# Side-chain preferences of a nanobody directed at the NrdR ATP-cone

The starting design is a 126-residue nanobody that settles into no reliable position on its target, the ATP-cone domain of the transcriptional repressor NrdR from Opitutus terrae. All structures and binding outcomes described here are computational predictions, not measurements.

Target sequence: IVVIKRDGRREEFSRDKLLHAVRAACHKRPVDVEQITMLIEDVIDMLEAHYDSEIPSAAIGDAVMQRLRSMDQVAYVRFASVYKEFRDVSE

Starting nanobody: QVQLVESGGGLVQPGGSLRLSCAASGFSFESPDLLFLGWFRQAPGQGLEAVAAINFYSGSTYYADSVKGRFTISRDNSKNTLYLQMNSLRAEDTAVYYCAADELIDAYLKDYELYWGQGTLVTVSS

The predicted pose of the binder on its target:
Amino acid sequence: IVVIKRDGRREEFSRDKLLHAVRAACHKRPVDVEQITMLIEDVIDMLEAHYDSEIPSAAIGDAVMQRLRSMDQVAYVRFASVYKEFRDVSE
Amino acid sequence: QVQLVESGGGLVQPGGSLRLSCAASGFSFESPDLLFLGWFRQAPGQGLEAVAAINFYSGSTYYADSVKGRFTISRDNSKNTLYLQMNSLRAEDTAVYYCAADELIDAYLKDYELYWGQGTLVTVSS
């Protein structure tokens, strides 16, 4: 399974990279390792159900943000700030 | 010492307006380490909700669905102050509102420092 970056680059999907990104967003937040692990598995299951061989990186970020929003609002804003995808942007 | 001090809360009738301010000292809103500035709120008996935030790197804004079109987040870097303009207030907006700033201290270690104000109470009641 290949991730298509915003700049068009291709990268092999890495569960460990995703886990590291989510753990970082949850740094110093009241979120335990089991919650993070379940979130990662849910994201992977959803992506595998909707994509065959290529996954846009934006789809991964969106799936994570949707689940973080329910889990910890600060972690959600932190993660979204790194990916620069505030869905309700009004500039 | 980093400090965030909120002001502007109070009692207001439904449909009214308030403007919250958050004055920062001990760091600059132009700091290259700043990740986001935001407003969070906590109503009695409820968890913390993200109300609005500014992504410092891109400048993009976030608003909770419940406040879109009614609230506007803004900042004045020359005064080191974050604002929340709240219009068309409703009873469900009653909460303690907190200003927050998050810095990415070390990108390699993913080390963050989150600062909170003490909060300012907004009560919307007839």

Residues are numbered sequentially along each chain, not by an antibody convention. Each round alters the parent, the best design up to that point, and is judged against it.

## CDR1 and CDR2

Round 1 puts histidine in place of Leu35 in CDR1, and the predicted affinity holds steady. Neither design docks reliably, so there are no contacts to compare, and the parent stays.

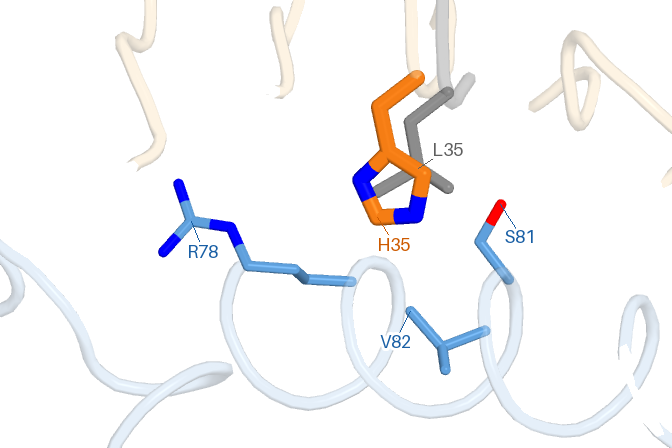
Histidine (orange) in place of Leu35 (gray), with target Arg78, Ser81 and Val82 (blue). Dashes in these pictures mark polar contacts in a single prediction; a bond that most other predictions lack is treated as absent in the text.

With arginine in place of Tyr62 in CDR2, as in round 2, binding would probably be unaffected. Unlike its parent, this variant has a defined pose, in which the arginine hydrogen-bonds to target Tyr76 and rests against Ala80. These contacts bring no evident advantage, and the change is not kept.

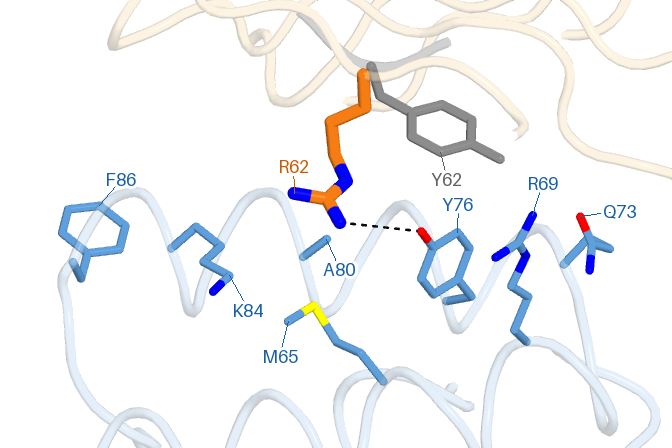
Arginine in place of Tyr62, with target residues including Tyr76 and Ala80.

Round 3 combines histidine in place of Phe36 in CDR1 with tryptophan in place of Asn55 in CDR2, and the complex is likely looser than the parent's. Without a dependable pose for either design, the loss goes unexplained and belongs to the pair. Both changes are dropped.

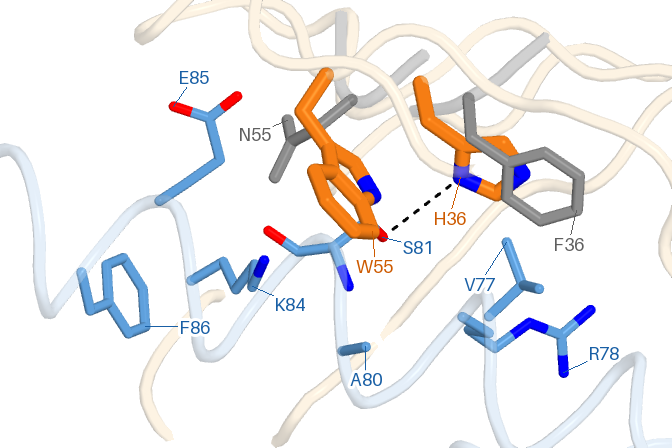
Histidine and tryptophan in place of Phe36 and Asn55, with target residues including Val77, Arg78 and Ser81.

## CDR3 and the target helices

In round 4, there is reason to expect that glutamate in place of Asp111 in CDR3 strengthens binding. The nanobody now takes a definite position, with Glu111 against target His27. Since the charge is unchanged, the extra methylene may supply useful reach toward this target loop. The variant becomes the parent.

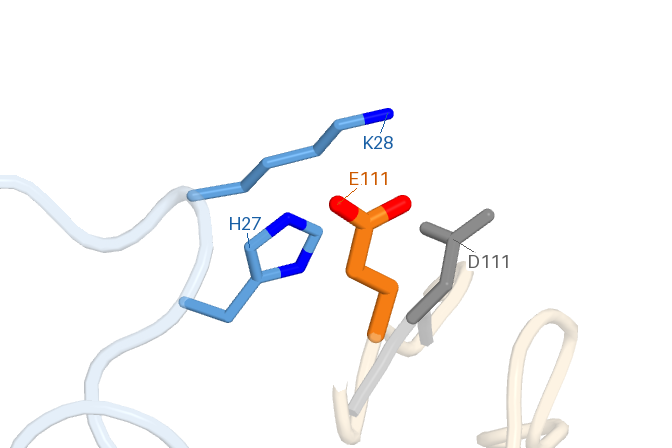
Glutamate in place of Asp111, with target His27 and Lys28.

For the round 5 variant, with proline in place of Tyr62, predicted affinity declines. The tyrosine lies against target Tyr76, whereas the proline variant has no clear placement and is discarded. Arginine is tolerated here in round 2, so proline's constraint on the backbone may matter more than the missing aromatic ring.

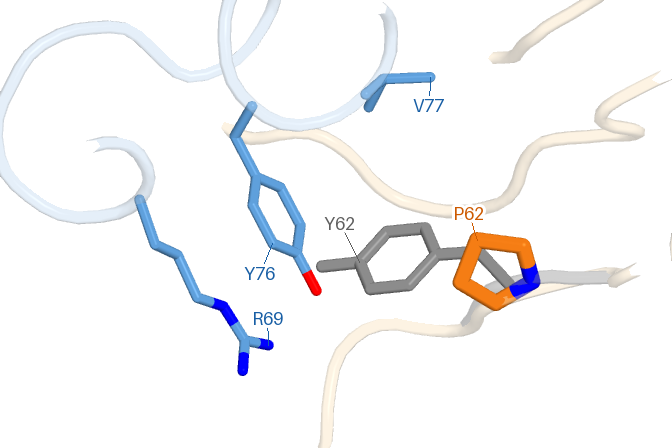
Proline in place of Tyr62, with target Arg69, Tyr76 and Val77.

Round 6 introduces glutamate in place of Tyr112 in CDR3, which would probably compromise binding severely. The parent's tyrosine packs against target Ala24 and Arg78, and its backbone hydrogen-bonds to His27. With glutamate the pose becomes uncertain. Even beside an arginine, a negative charge appears a poor substitute for a broad aromatic surface, and Tyr112 stays.

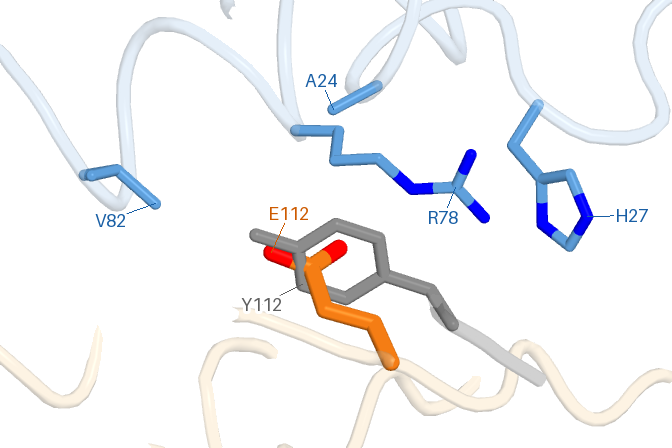
Glutamate in place of Tyr112, with target Ala24, His27, Arg78 and Val82.

The round 7 complex, bearing leucine in place of Phe36, is likely much looser than the parent's. The phenyl ring covers Val77 and Arg78 on a target helix, and the leucine variant fails to dock convincingly. Hydrophobicity alone therefore seems insufficient, with the ring's size or flatness also counting. Phe36 is retained.

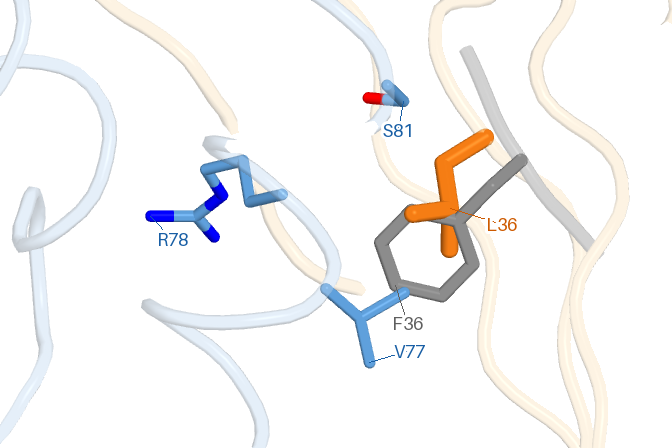
Leucine in place of Phe36, with target Val77, Arg78 and Ser81.

In round 8, isoleucine in place of Tyr57 in CDR2 is expected to make binding neither stronger nor weaker. Tyrosine touches target Phe86, while isoleucine touches the adjacent Glu85. One contact apparently compensates for the other, and the parent stands.

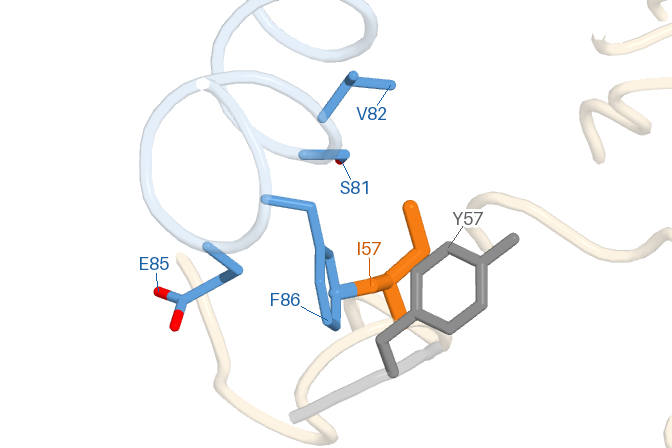
Isoleucine in place of Tyr57, with target Ser81, Val82, Glu85 and Phe86.

Round 9 tests serine in place of Lys110 in CDR3, and the computed affinity falls. Lysine lies along target His20 and Ala24, a helical surface that serine may be too short to reach, although the variant has no trustworthy pose to confirm this. Lysine stays.

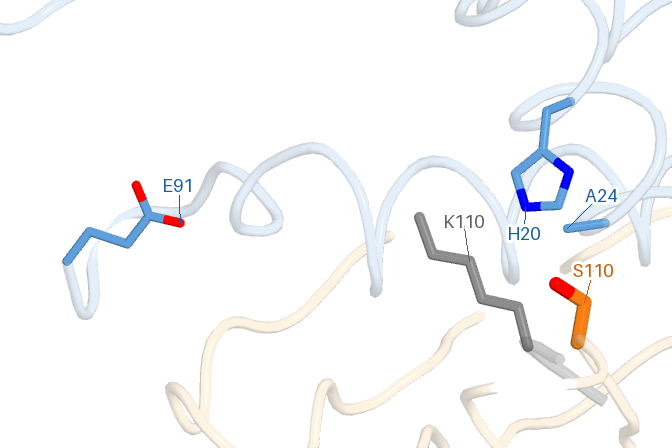
Serine in place of Lys110, with target His20, Ala24 and Glu91.

If arginine stood in place of Phe36, as in round 10, binding would probably be greatly weakened. The parent's packing on target Val77 and Arg78 gives way to an undefined pose, and the change is rejected. Repulsion from Arg78 could contribute, but uncharged leucine also fares badly, so loss of the ring is the simpler inference.

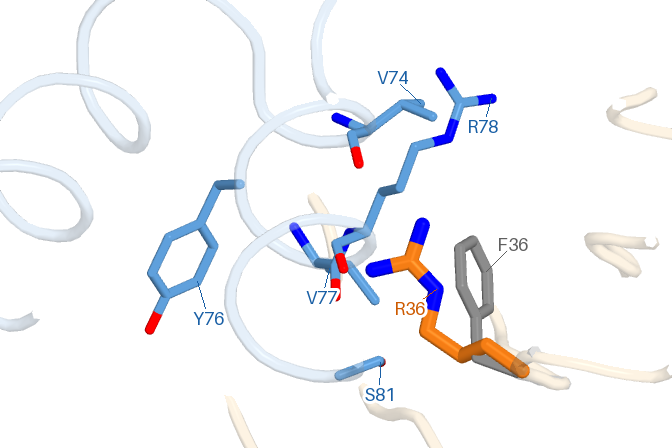
Arginine in place of Phe36, laid onto the parent's pose, with target residues including Val77 and Arg78.

## The contact surface and its margins

Round 11 places glycine in place of Phe56 in CDR2, giving a complex that is likely tighter. Neither residue makes lasting contact with the target, so the contacts do not explain the gain. Glycine might let the loop bend more comfortably. The change is carried forward.

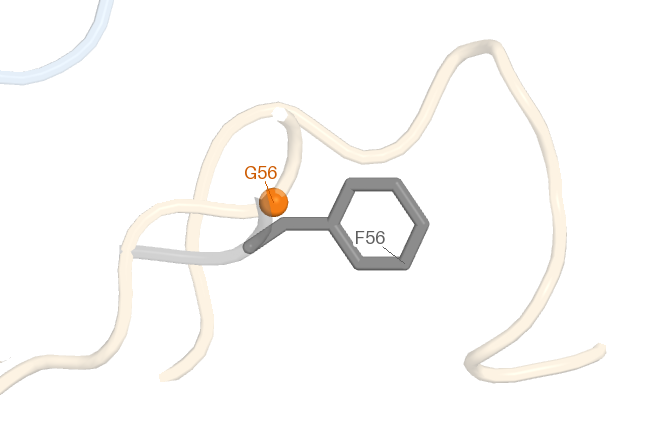
Glycine in place of Phe56, with no target residue near enough to draw.

In round 12, leucine in place of Ala53 in CDR2, together with glycine in place of Lys110, is expected to make binding far weaker. In the parent, Ala53 meets target Phe86 and Lys110 meets target Ala24; the variant cannot be placed with confidence. Leucine may crowd its site while glycine removes packing, but their effects cannot be separated. Neither is kept.

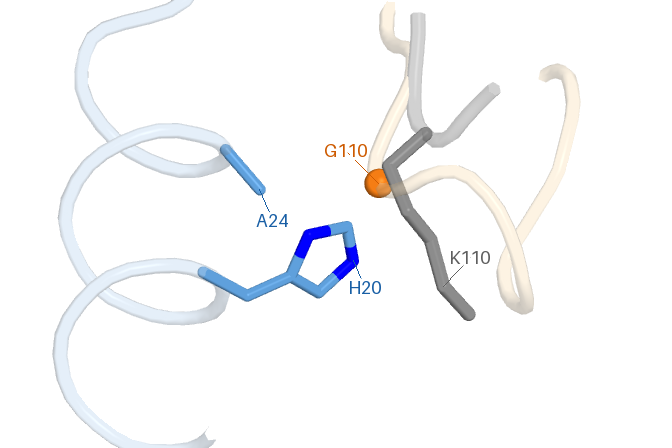
Glycine in place of Lys110, with target His20 and Ala24.

With valine in place of Leu35 in round 13, predicted affinity improves. Leucine presses against target Arg78, Ser81 and Val82, which valine only grazes. A shorter nonpolar side chain may let the surrounding residues sit better on this helix. Val35 passes into the parent.

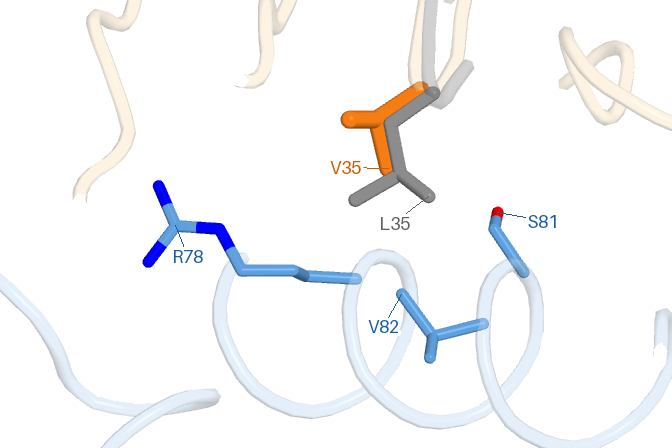
Valine in place of Leu35, with target Arg78, Ser81 and Val82.

Round 14 pairs glycine in place of Tyr62 with lysine in place of Leu109 in CDR3, and binding would probably be improved. Position 62 gives up its contact with target Tyr76, and position 109 has no persistent partner before or after. Elsewhere, the binder's Tyr57 gains packing on target Ser81, suggesting a small adjustment in fit. Neither change can be credited alone, and both are carried forward.

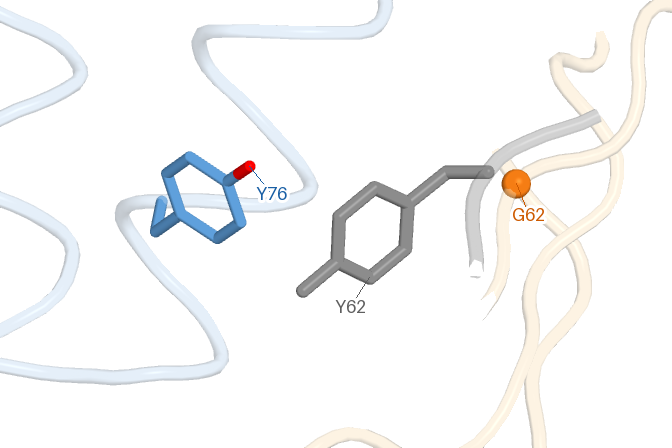
Glycine in place of Tyr62, with target Tyr76.

The round 15 complex, with isoleucine in place of Leu114 in CDR3, is likely no tighter or looser than the parent's. Both isomers rest on target Val74, which seems indifferent to where the side chain branches. Leucine remains.

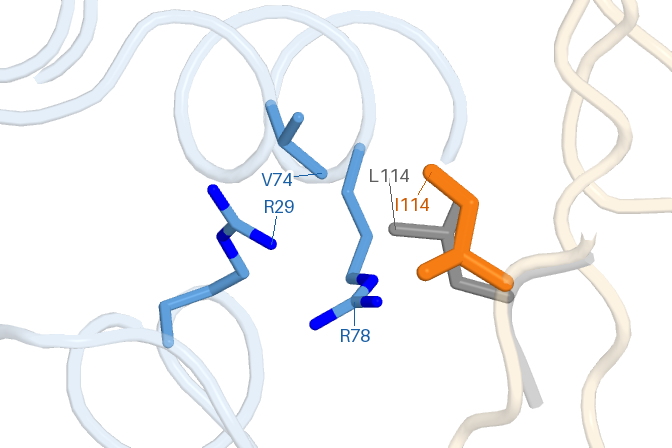
Isoleucine in place of Leu114, with target Arg29, Val74 and Arg78.

Round 16 brings serine in place of Tyr57 and asparagine in place of Lys110, and there is reason to expect little difference in binding. Serine loses the tyrosine's packing on target Ser81 and Val82. Lysine lies on target His20 and Ala24 and hydrogen-bonds to the backbone of Glu91, whereas asparagine keeps the Ala24 contact and hydrogen-bonds to His20. The new bond may offset the losses, though neither change is tested alone. The parent is retained.

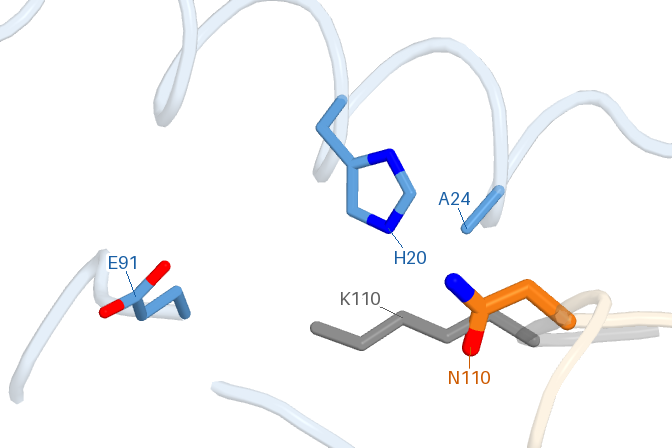
Asparagine in place of Lys110, with target His20, Ala24 and Glu91.

## The interface as a whole

The best design is that of round 14, which carries Val35, Gly56, Gly62, Lys109 and Glu111. It has a well-defined modelled interface and is predicted to bind far better than the start.

Its sequence: QVQLVESGGGLVQPGGSLRLSCAASGFSFESPDLVFLGWFRQAPGQGLEAVAAINGYSGSTGYADSVKGRFTISRDNSKNTLYLQMNSLRAEDTAVYYCAADELIDAYKKEYELYWGQGTLVTVSS

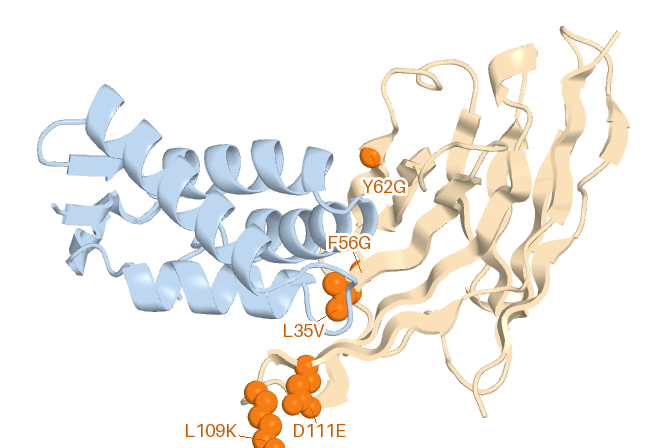
The final complex, with the target pale blue, the binder pale orange and side chains that differ from the start as orange spheres.

The predictions favor a binder that covers the target's helical surface from Gln73 to Val82 with aromatic and nonpolar side chains. The clearest preferences are for the rings of binder Phe36 and Tyr112, both of which meet target Arg78, itself salt-bridged to binder Asp102. From the framework, Phe40 covers target Gln73, Val74 and Val77, while Trp116 joins Leu114 on target Val74. Binder Ala50 and Asn55 add hydrogen bonds to target Gln73 and Ser81, respectively, and binder Glu113 forms a salt bridge with target Lys28. These framework and polar contacts are modelled but not individually tested.

Around this core, the predictions favor a compact valine at binder position 35, glutamate over aspartate at 111, and a side chain at 110 able to reach target His20 and Ala24, apparently without needing a charge. Glycine is preferred to phenylalanine at 56, and is favored at 62 in company with Lys109. Positions 57 and 114 both accept isoleucine. The changes to avoid are those that remove the ring at 36 or 112, cut 110 back to a very small residue or put proline at 62. Added bulk at 53 or 55 is also suspect, though that evidence comes only from paired changes.